Side-chain changes in a minibinder against an Alkalicoccobacillus tetratricopeptide repeat protein

The site on this Alkalicoccobacillus tetratricopeptide repeat protein posed a mixed chemical problem. Its aromatic rings offered surface to bury, but they lay among acids, lysines and serines, which are costly to strip of water without supplying a polar partner. Every structure and binding outcome here came from computation, with nothing measured.

Target sequence: MFREAITHLDHGEYKKAQTLLLTLVKEKPNEAELQFYLASTYDGLGQETEAIPHYQQAIELGLTGVNYEKAYVQLGSSLRCIGKYAEAEKIFHSGLKEFPKNAALSVFLAITEYNLGYTRQSTQRLLTVLMEEPTNEWLQTYKKALTFYAAHLDETWTDTSDT

Starting binder sequence: SAAEIRAHRRELRRLDRQIDATKRALAQTRAALAAGGDPEPLERRKQALARRFRRLFYADARVHLLLNAAEKEFLRETGGEGGERELERIRQE

This is the structural model for those sequences.
Amino acid sequence: MFREAITHLDHGEYKKAQTLLLTLVKEKPNEAELQFYLASTYDGLGQETEAIPHYQQAIELGLTGVNYEKAYVQLGSSLRCIGKYAEAEKIFHSGLKEFPKNAALSVFLAITEYNLGYTRQSTQRLLTVLMEEPTNEWLQTYKKALTFYAAHLDETWTDTSDT
Amino acid sequence: SAAEIRAHRRELRRLDRQIDATKRALAQTRAALAAGGDPEPLERRKQALARRFRRLFYADARVHLLLNAAEKEFLRETGGEGGERELERIRQE
């Protein structure tokens, strides 16, 4: 069942993967990797609000490896996208304590600092990344997302109440 | 392998095209809202396009990680300056 769910995720079949992972999480609610992959299916379906608690649970349960690093980036980004900037800032700071060389966390944090009105901190952080980590592989991994958000710094994506 | 690297790079190019098309659709939807179009269907379309962006960005990040792993394995298997030159050749395609 688990390998089948991951195969569906790898093929972009998020609904099929989600169905299997919901069953697996019901059976094993304290498995960090299951929570992370379930969150990934909600993200893959564009359901950021539903993804957030599962990313949080995965981290609290002791997620490890590259998925742990991804979880900080993706949770913080999801929180920022729905306008929860203070919560996003906390997540990105926690991620940088664990992964101080992840330049994507640094750039997402800088954008969040801009949203919070911390313009000096935001500018300083971006200049530091530019000078110290300009070719960091995490920047390439999230380049398209970061490029898009650079043109849409003040927009939220899932808040329909304030259109 | 070189074949895996080429496959992942093709997938990234396909995702680039889909991301660009989604950007254009979002810009058109926003222009219609600004011009006073019917807000309920246009806001639903804006949300659908935002969900499409999330799917595309997730897929793009996954393929980049797969490509990085494939490139590291290629260099380990081929070794030396020959492997690095061949990888750079593939990247220029």

The 93-residue binder met the target mainly through helix 2, with support from helix 1. Each variant was made from, and compared with, the working design, meaning the best so far.

Changing p.Arg54Tyr, p.Phe57Tyr and p.Tyr58Val together, all in helix 2, ranked lower. Arg54 had formed a salt bridge with the target's Glu48, Phe57 had rested on its Lys144, Ala145 and Phe148, and Tyr58 on its Tyr14 and Ser40. The variant could not be placed reliably, leaving the responsible change unknown.

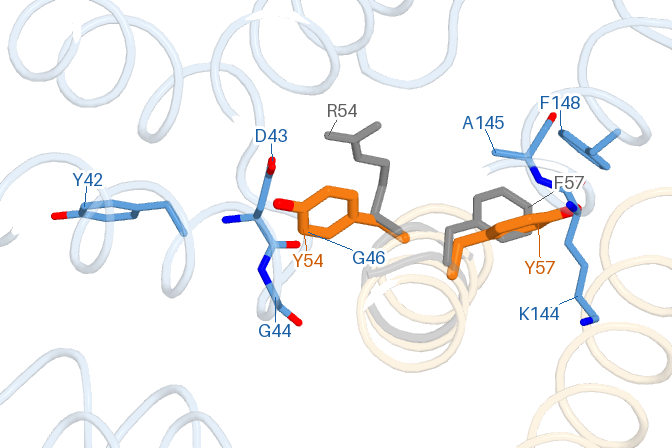
The changes p.Arg54Tyr and p.Phe57Tyr laid onto the earlier pose near target Asp43, Lys144 and Phe148, with old side chains gray, new ones orange and target residues blue. In every panel, a dashed line is a polar contact in that particular model; some don't hold up in repeat predictions, and the text doesn't count them.

The helix 2 change p.Arg62Lys was predicted to impair binding. Arginine had lain against the target's Asp10, and with lysine no dependable pose emerged. Since both are positive, arginine's reach or broad guanidinium group may have mattered.

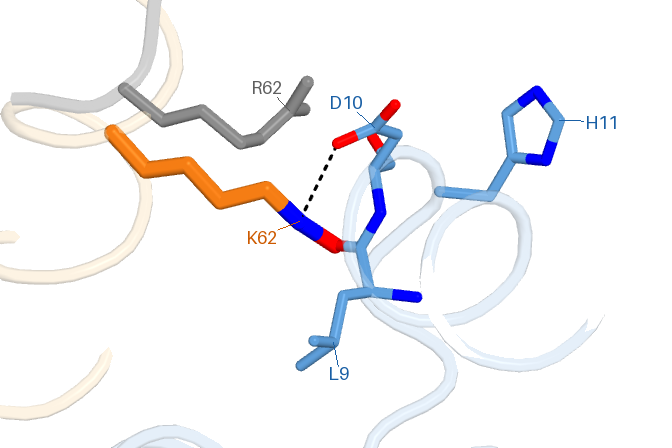
The change p.Arg62Lys beside target Leu9, Asp10 and His11.

A variant combining p.Leu26Ala in helix 1 with p.Gln47Gly and p.Arg55Glu in helix 2 ranked lower. Leu26 had covered the target's Phe148, Gln47 had grazed its Trp157 and Thr158, and Arg55 had leaned on its Tyr14, Gly44 and Leu45. The new pose was uncertain, so lost packing, a looser helix and reversed charge all remained possible causes.

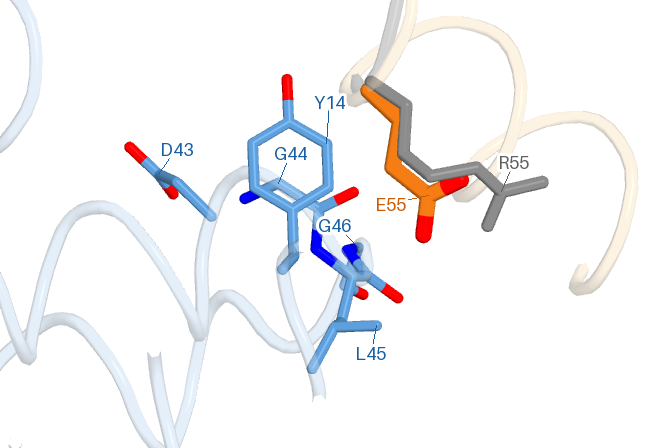
The change p.Arg55Glu laid onto the earlier pose near target Tyr14, Asp43 and Gly44.

Pairing p.Ala50Phe with p.Arg55Ser in helix 2 was predicted to improve binding, and this became the working design. Alanine had reached only the target's Trp157, whereas phenylalanine also met Phe148, His152 and Glu155. Ser55 exchanged arginine's packing for a hydrogen bond to the target's Gly44 backbone. Wider aromatic burial and a compact polar contact could each have contributed.

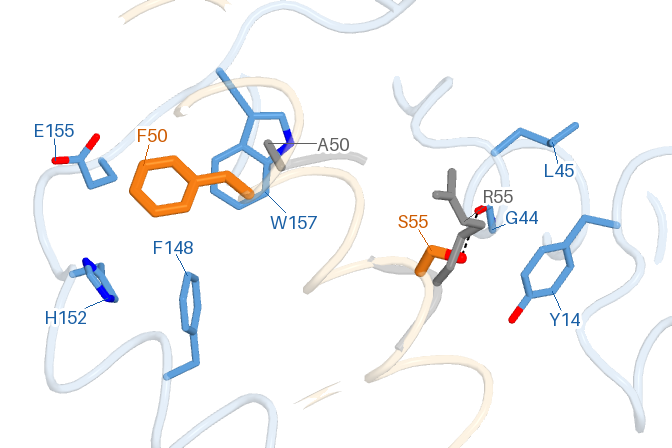
The changes p.Arg55Ser and p.Ala50Phe with target Gly44, Phe148, His152 and Trp157.

With p.Glu11Pro in helix 1, the ranking was about the same, and the change was not kept. Glutamate had only brushed the target's His11, and proline made no lasting contact, suggesting a peripheral position.

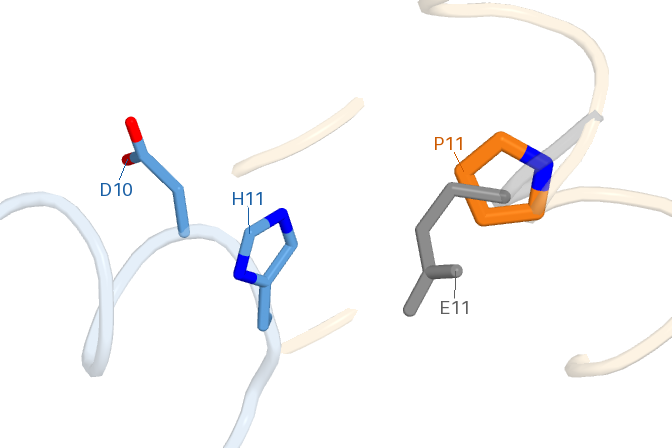
The change p.Glu11Pro near target Asp10 and His11.

Predicted binding was essentially unchanged by p.Arg51Ile in helix 2. Arginine had touched the target's Trp157, hydrogen-bonded to its Thr158 backbone and paired with its Asp162. Isoleucine settled against target Leu45 and Gly46 instead, perhaps offsetting those losses. Arg51 stayed.

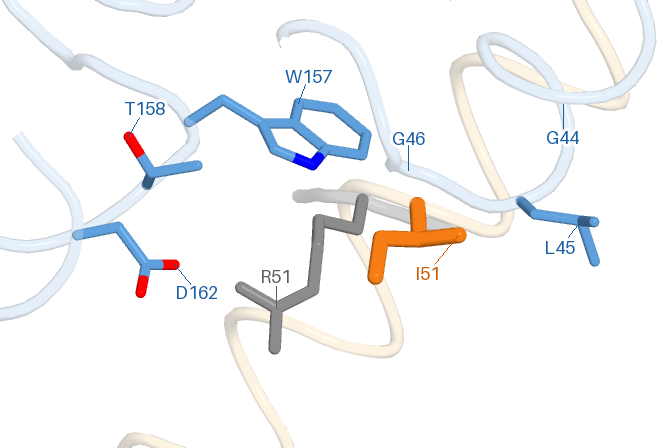
The change p.Arg51Ile with target Leu45, Gly46, Trp157 and Asp162.

Together, p.Asp16Pro and p.Leu26Met in helix 1 ranked far lower. Asp16 had formed a salt bridge with the target's Lys144, while Leu26 by then only skimmed its His152. No reliable pose resulted. Proline removed the charge and may have distorted the helix, though methionine's part could not be separated.

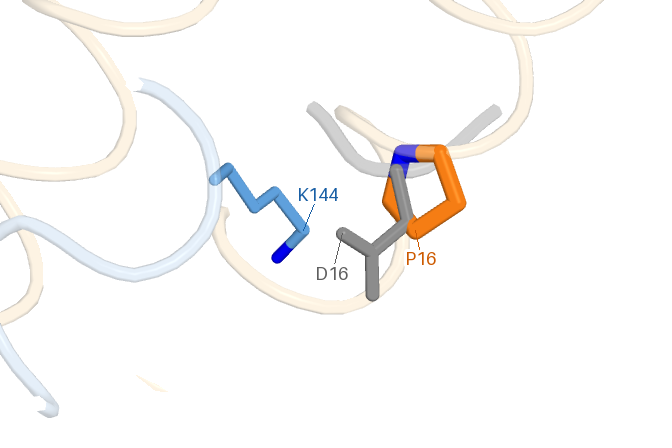
The change p.Asp16Pro beside target Lys144.

The helix 2 combination p.Gln47Val, p.Phe50Met and p.Leu66Asn ranked about level and was set aside. Val47 lost glutamine's contact with the target's Trp157, while Asn66 hydrogen-bonded to the target's Asp10, where leucine had packed. Met50 no longer met target Glu155 but kept Phe148, His152 and Trp157, suggesting that a flexible hydrophobe could substitute for the ring.

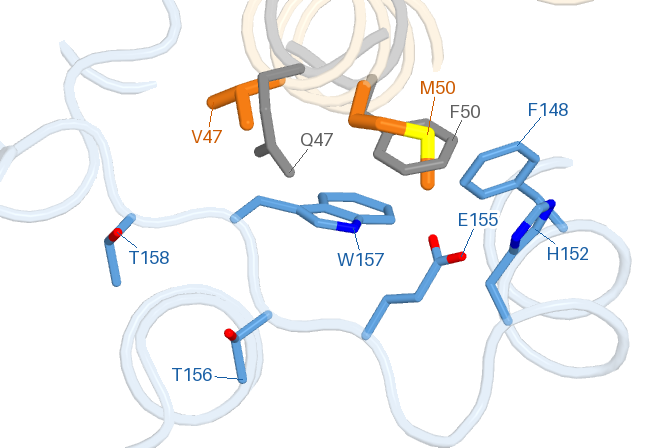
The changes p.Phe50Met and p.Gln47Val with target Phe148, His152 and Trp157.

Introducing p.Phe50Val and p.Arg51Gln in helix 2 was predicted to impair binding severely. Phe50 had spanned the target's Phe148, His152 and Trp157, and Arg51 had paired with its Asp162; the variant's placement was unreliable. Short, branched valine may have suited both patch and helix poorly, but glutamine's effect was not isolated.

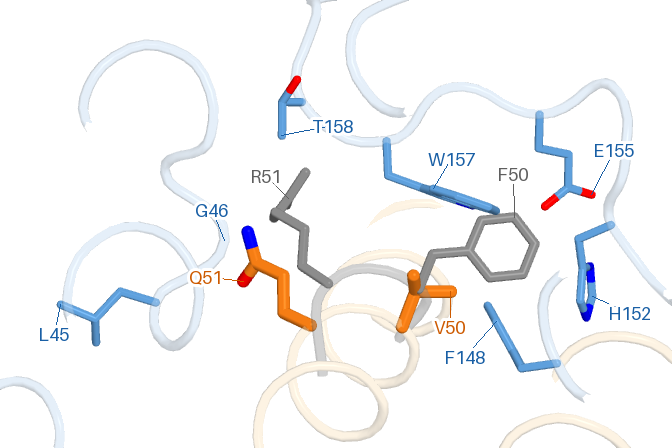
The changes p.Phe50Val and p.Arg51Gln near target Phe148, His152, Trp157 and Thr158.

The charge reversal p.Arg44Glu in helix 2 left the ranking about where it was and was not adopted. Neither side chain touched the target consistently, which probably explained the indifference.

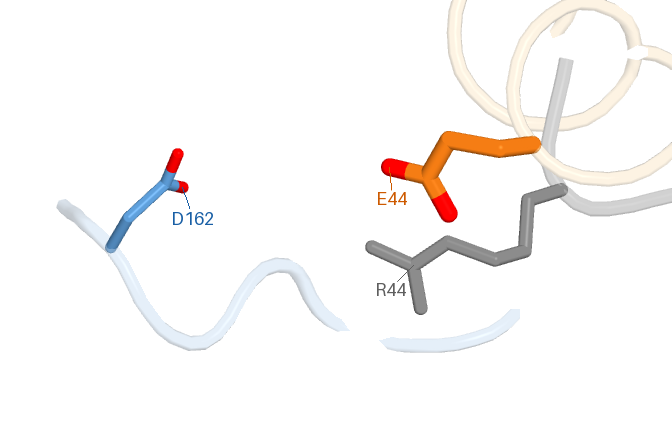
The change p.Arg44Glu with target Asp162.

The variant carrying p.Ala59Asp in helix 2 ranked higher and became the working design. Alanine had scarcely reached the target's Tyr14; aspartate packed against it and made a hydrogen bond, as suits a carboxylate beside a phenolic hydroxyl. The binder's Ile19, Leu26 and Tyr58 gained packing, while its Asp60 and Arg62 lost salt bridges and Ala61 lost a contact, so the benefit may have included a broader resettling.

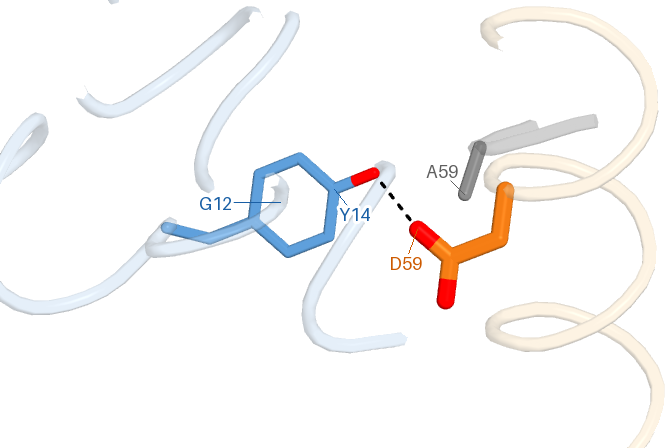
The change p.Ala59Asp beside target Gly12 and Tyr14.

Trimming helix 2 with p.Ser55Gly made little difference to predicted binding, and serine was retained. The hydrogen bond to the target's Gly44 backbone gave way to faint contact with Asp43, Gly44 and Gly46, implying that this bond was dispensable.

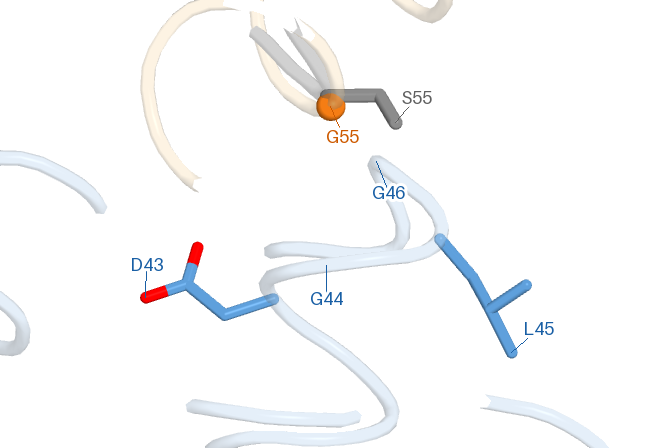
The change p.Ser55Gly near target Asp43, Gly44 and Gly46.

Combining p.Asp16Glu in helix 1 with p.Phe57Met in helix 2 ranked lower. Glu16 still touched the target's Lys144 but lost aspartate's salt bridge. Met57 met the same target residues as phenylalanine, namely Lys144, Ala145 and Phe148. Either poorer charge geometry or the missing flat ring could have been responsible.

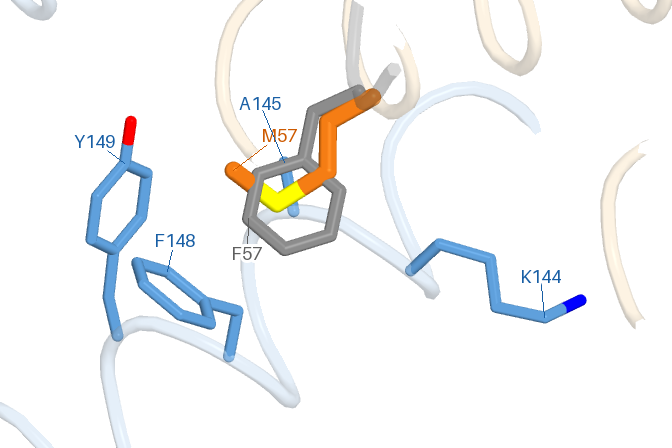
The change p.Phe57Met against target Lys144, Ala145 and Phe148.

After p.Asn68Lys in helix 2, the design ranked much as before, so asparagine stayed. A hydrogen bond to the target's Glu137 became a salt bridge, but the binder's Lys72 lost its own bridge to that glutamate. One lysine had apparently just replaced the other.

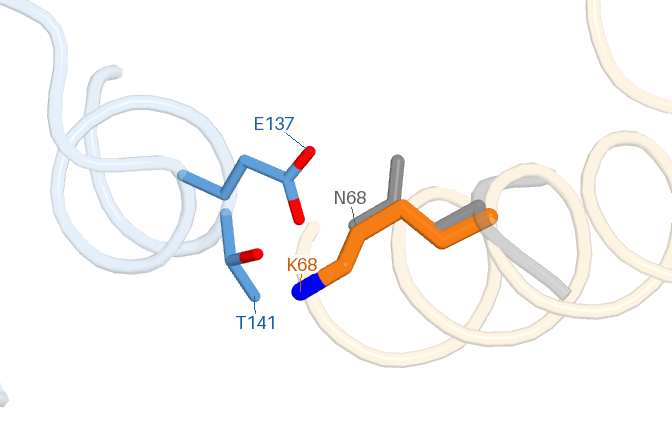
The change p.Asn68Lys near target Glu137 and Thr141.

The set of p.Arg30Lys in helix 1 with p.Phe53Leu and p.Arg54Gln in helix 2 was predicted to improve binding and was carried forward. Lys30 kept the salt bridge to the target's Glu155 without arginine's hydrogen bond to His152, and Leu53 preserved packing on target Phe148. Arg54 had been engaging target Asp43, Gly46, Ser77 and Ser78; Gln54 lay against Glu48 and Cys81 and hydrogen-bonded to Ser78 and Trp157. The binder's Phe50 gained target Cys81 and Tyr149, and its Lys23 gained Phe148, though some contacts elsewhere lapsed. Smaller side chains may have allowed closer seating, but no single change could be credited.

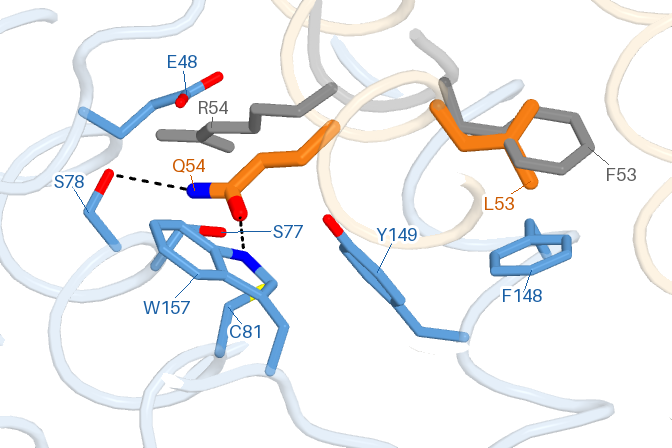
The changes p.Arg54Gln and p.Phe53Leu with target Glu48, Ser78, Cys81, Phe148 and Trp157.

The helix 2 pair p.Gln54Ser and p.Tyr58Arg ranked lower. Ser54 hydrogen-bonded to the target's Glu48 and touched Trp157, but lost glutamine's contacts with Ser78 and Cys81. Tyr58 had nestled among target Asp43, Glu48, Gln74, Ser77 and Ser78; arginine formed salt bridges with both acids but packed less widely. The binder's Phe50 also lost target Cys81 and Tyr149, suggesting that added charge pairing did not repay a looser fit.

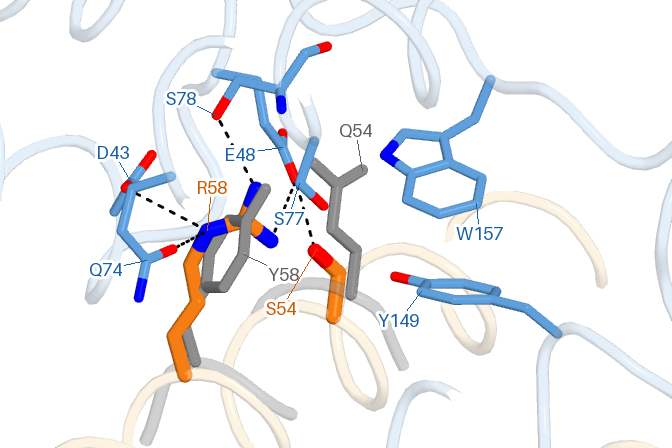
The changes p.Tyr58Arg and p.Gln54Ser among target Asp43, Glu48, Gln74 and Ser78.

Making p.Asp16Ser and p.Lys30Arg in helix 1 alongside p.Ser55Arg in helix 2 was predicted to impair binding. Ser16 lost the salt bridge to the target's Lys144, while Arg30 maintained the one to Glu155. Arg55 rested on target Leu45 and Gly46, giving up the hydrogen bonds serine had by then made to Glu48 and the Asp43 backbone. The lost bridge and the added bulk were both plausible causes.

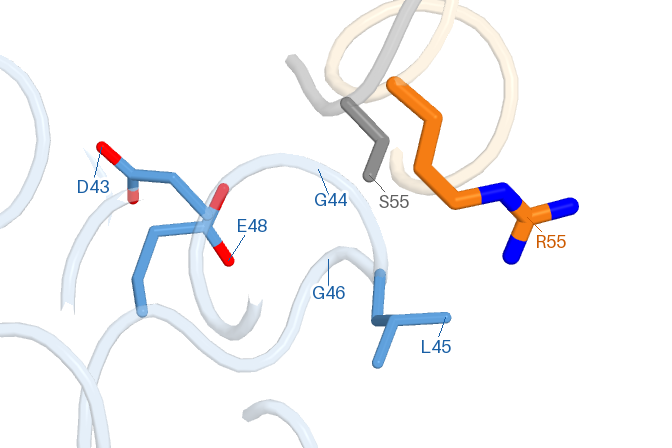
The change p.Ser55Arg near target Asp43, Leu45, Gly46 and Glu48.

The best design overall carried p.Arg30Lys, p.Ala50Phe, p.Phe53Leu, p.Arg54Gln, p.Arg55Ser and p.Ala59Asp. It ranked far higher than the start, with a confidently predicted interface.

Final binder sequence: SAAEIRAHRRELRRLDRQIDATKRALAQTKAALAAGGDPEPLERRKQALFRRLQSLFYDDARVHLLLNAAEKEFLRETGGEGGERELERIRQE

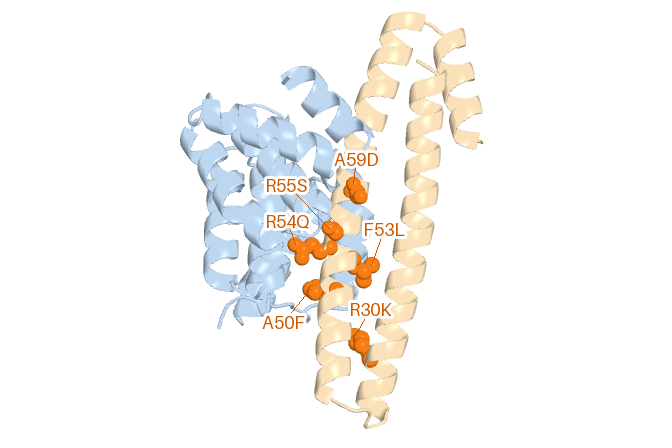
The whole final complex, with the target pale blue, the binder pale orange and side chains differing from the start as orange spheres.

The predictions favored hydrophobic cover for the target's Phe148, Tyr149 and Trp157, centered on binder Phe50 and Phe57 and supported by Leu26 and Leu53. Position 50 appeared to accept methionine too. Against the target's polar stretch of Asp43, Glu48, Gln74 and Ser78, they favored neutral hydrogen-bonding residues on the binder: glutamine at 54, tyrosine at 58 and a small residue such as serine at 55. Around the edges, they favored binder Asp59 for target Tyr14, Asp16 for Lys144, Arg62 near Asp10, and positive side chains at 30 and 72 for Glu155 and Glu137.

Lysine at binder position 62 was disfavored on its own. Replacing Asp16, Phe57 or Tyr58, or placing valine at 50 or a large charged residue at 55, also looked best avoided, although that evidence came from combined changes. Extra salt bridges brought no predicted gain where they displaced an existing one or came with reduced packing.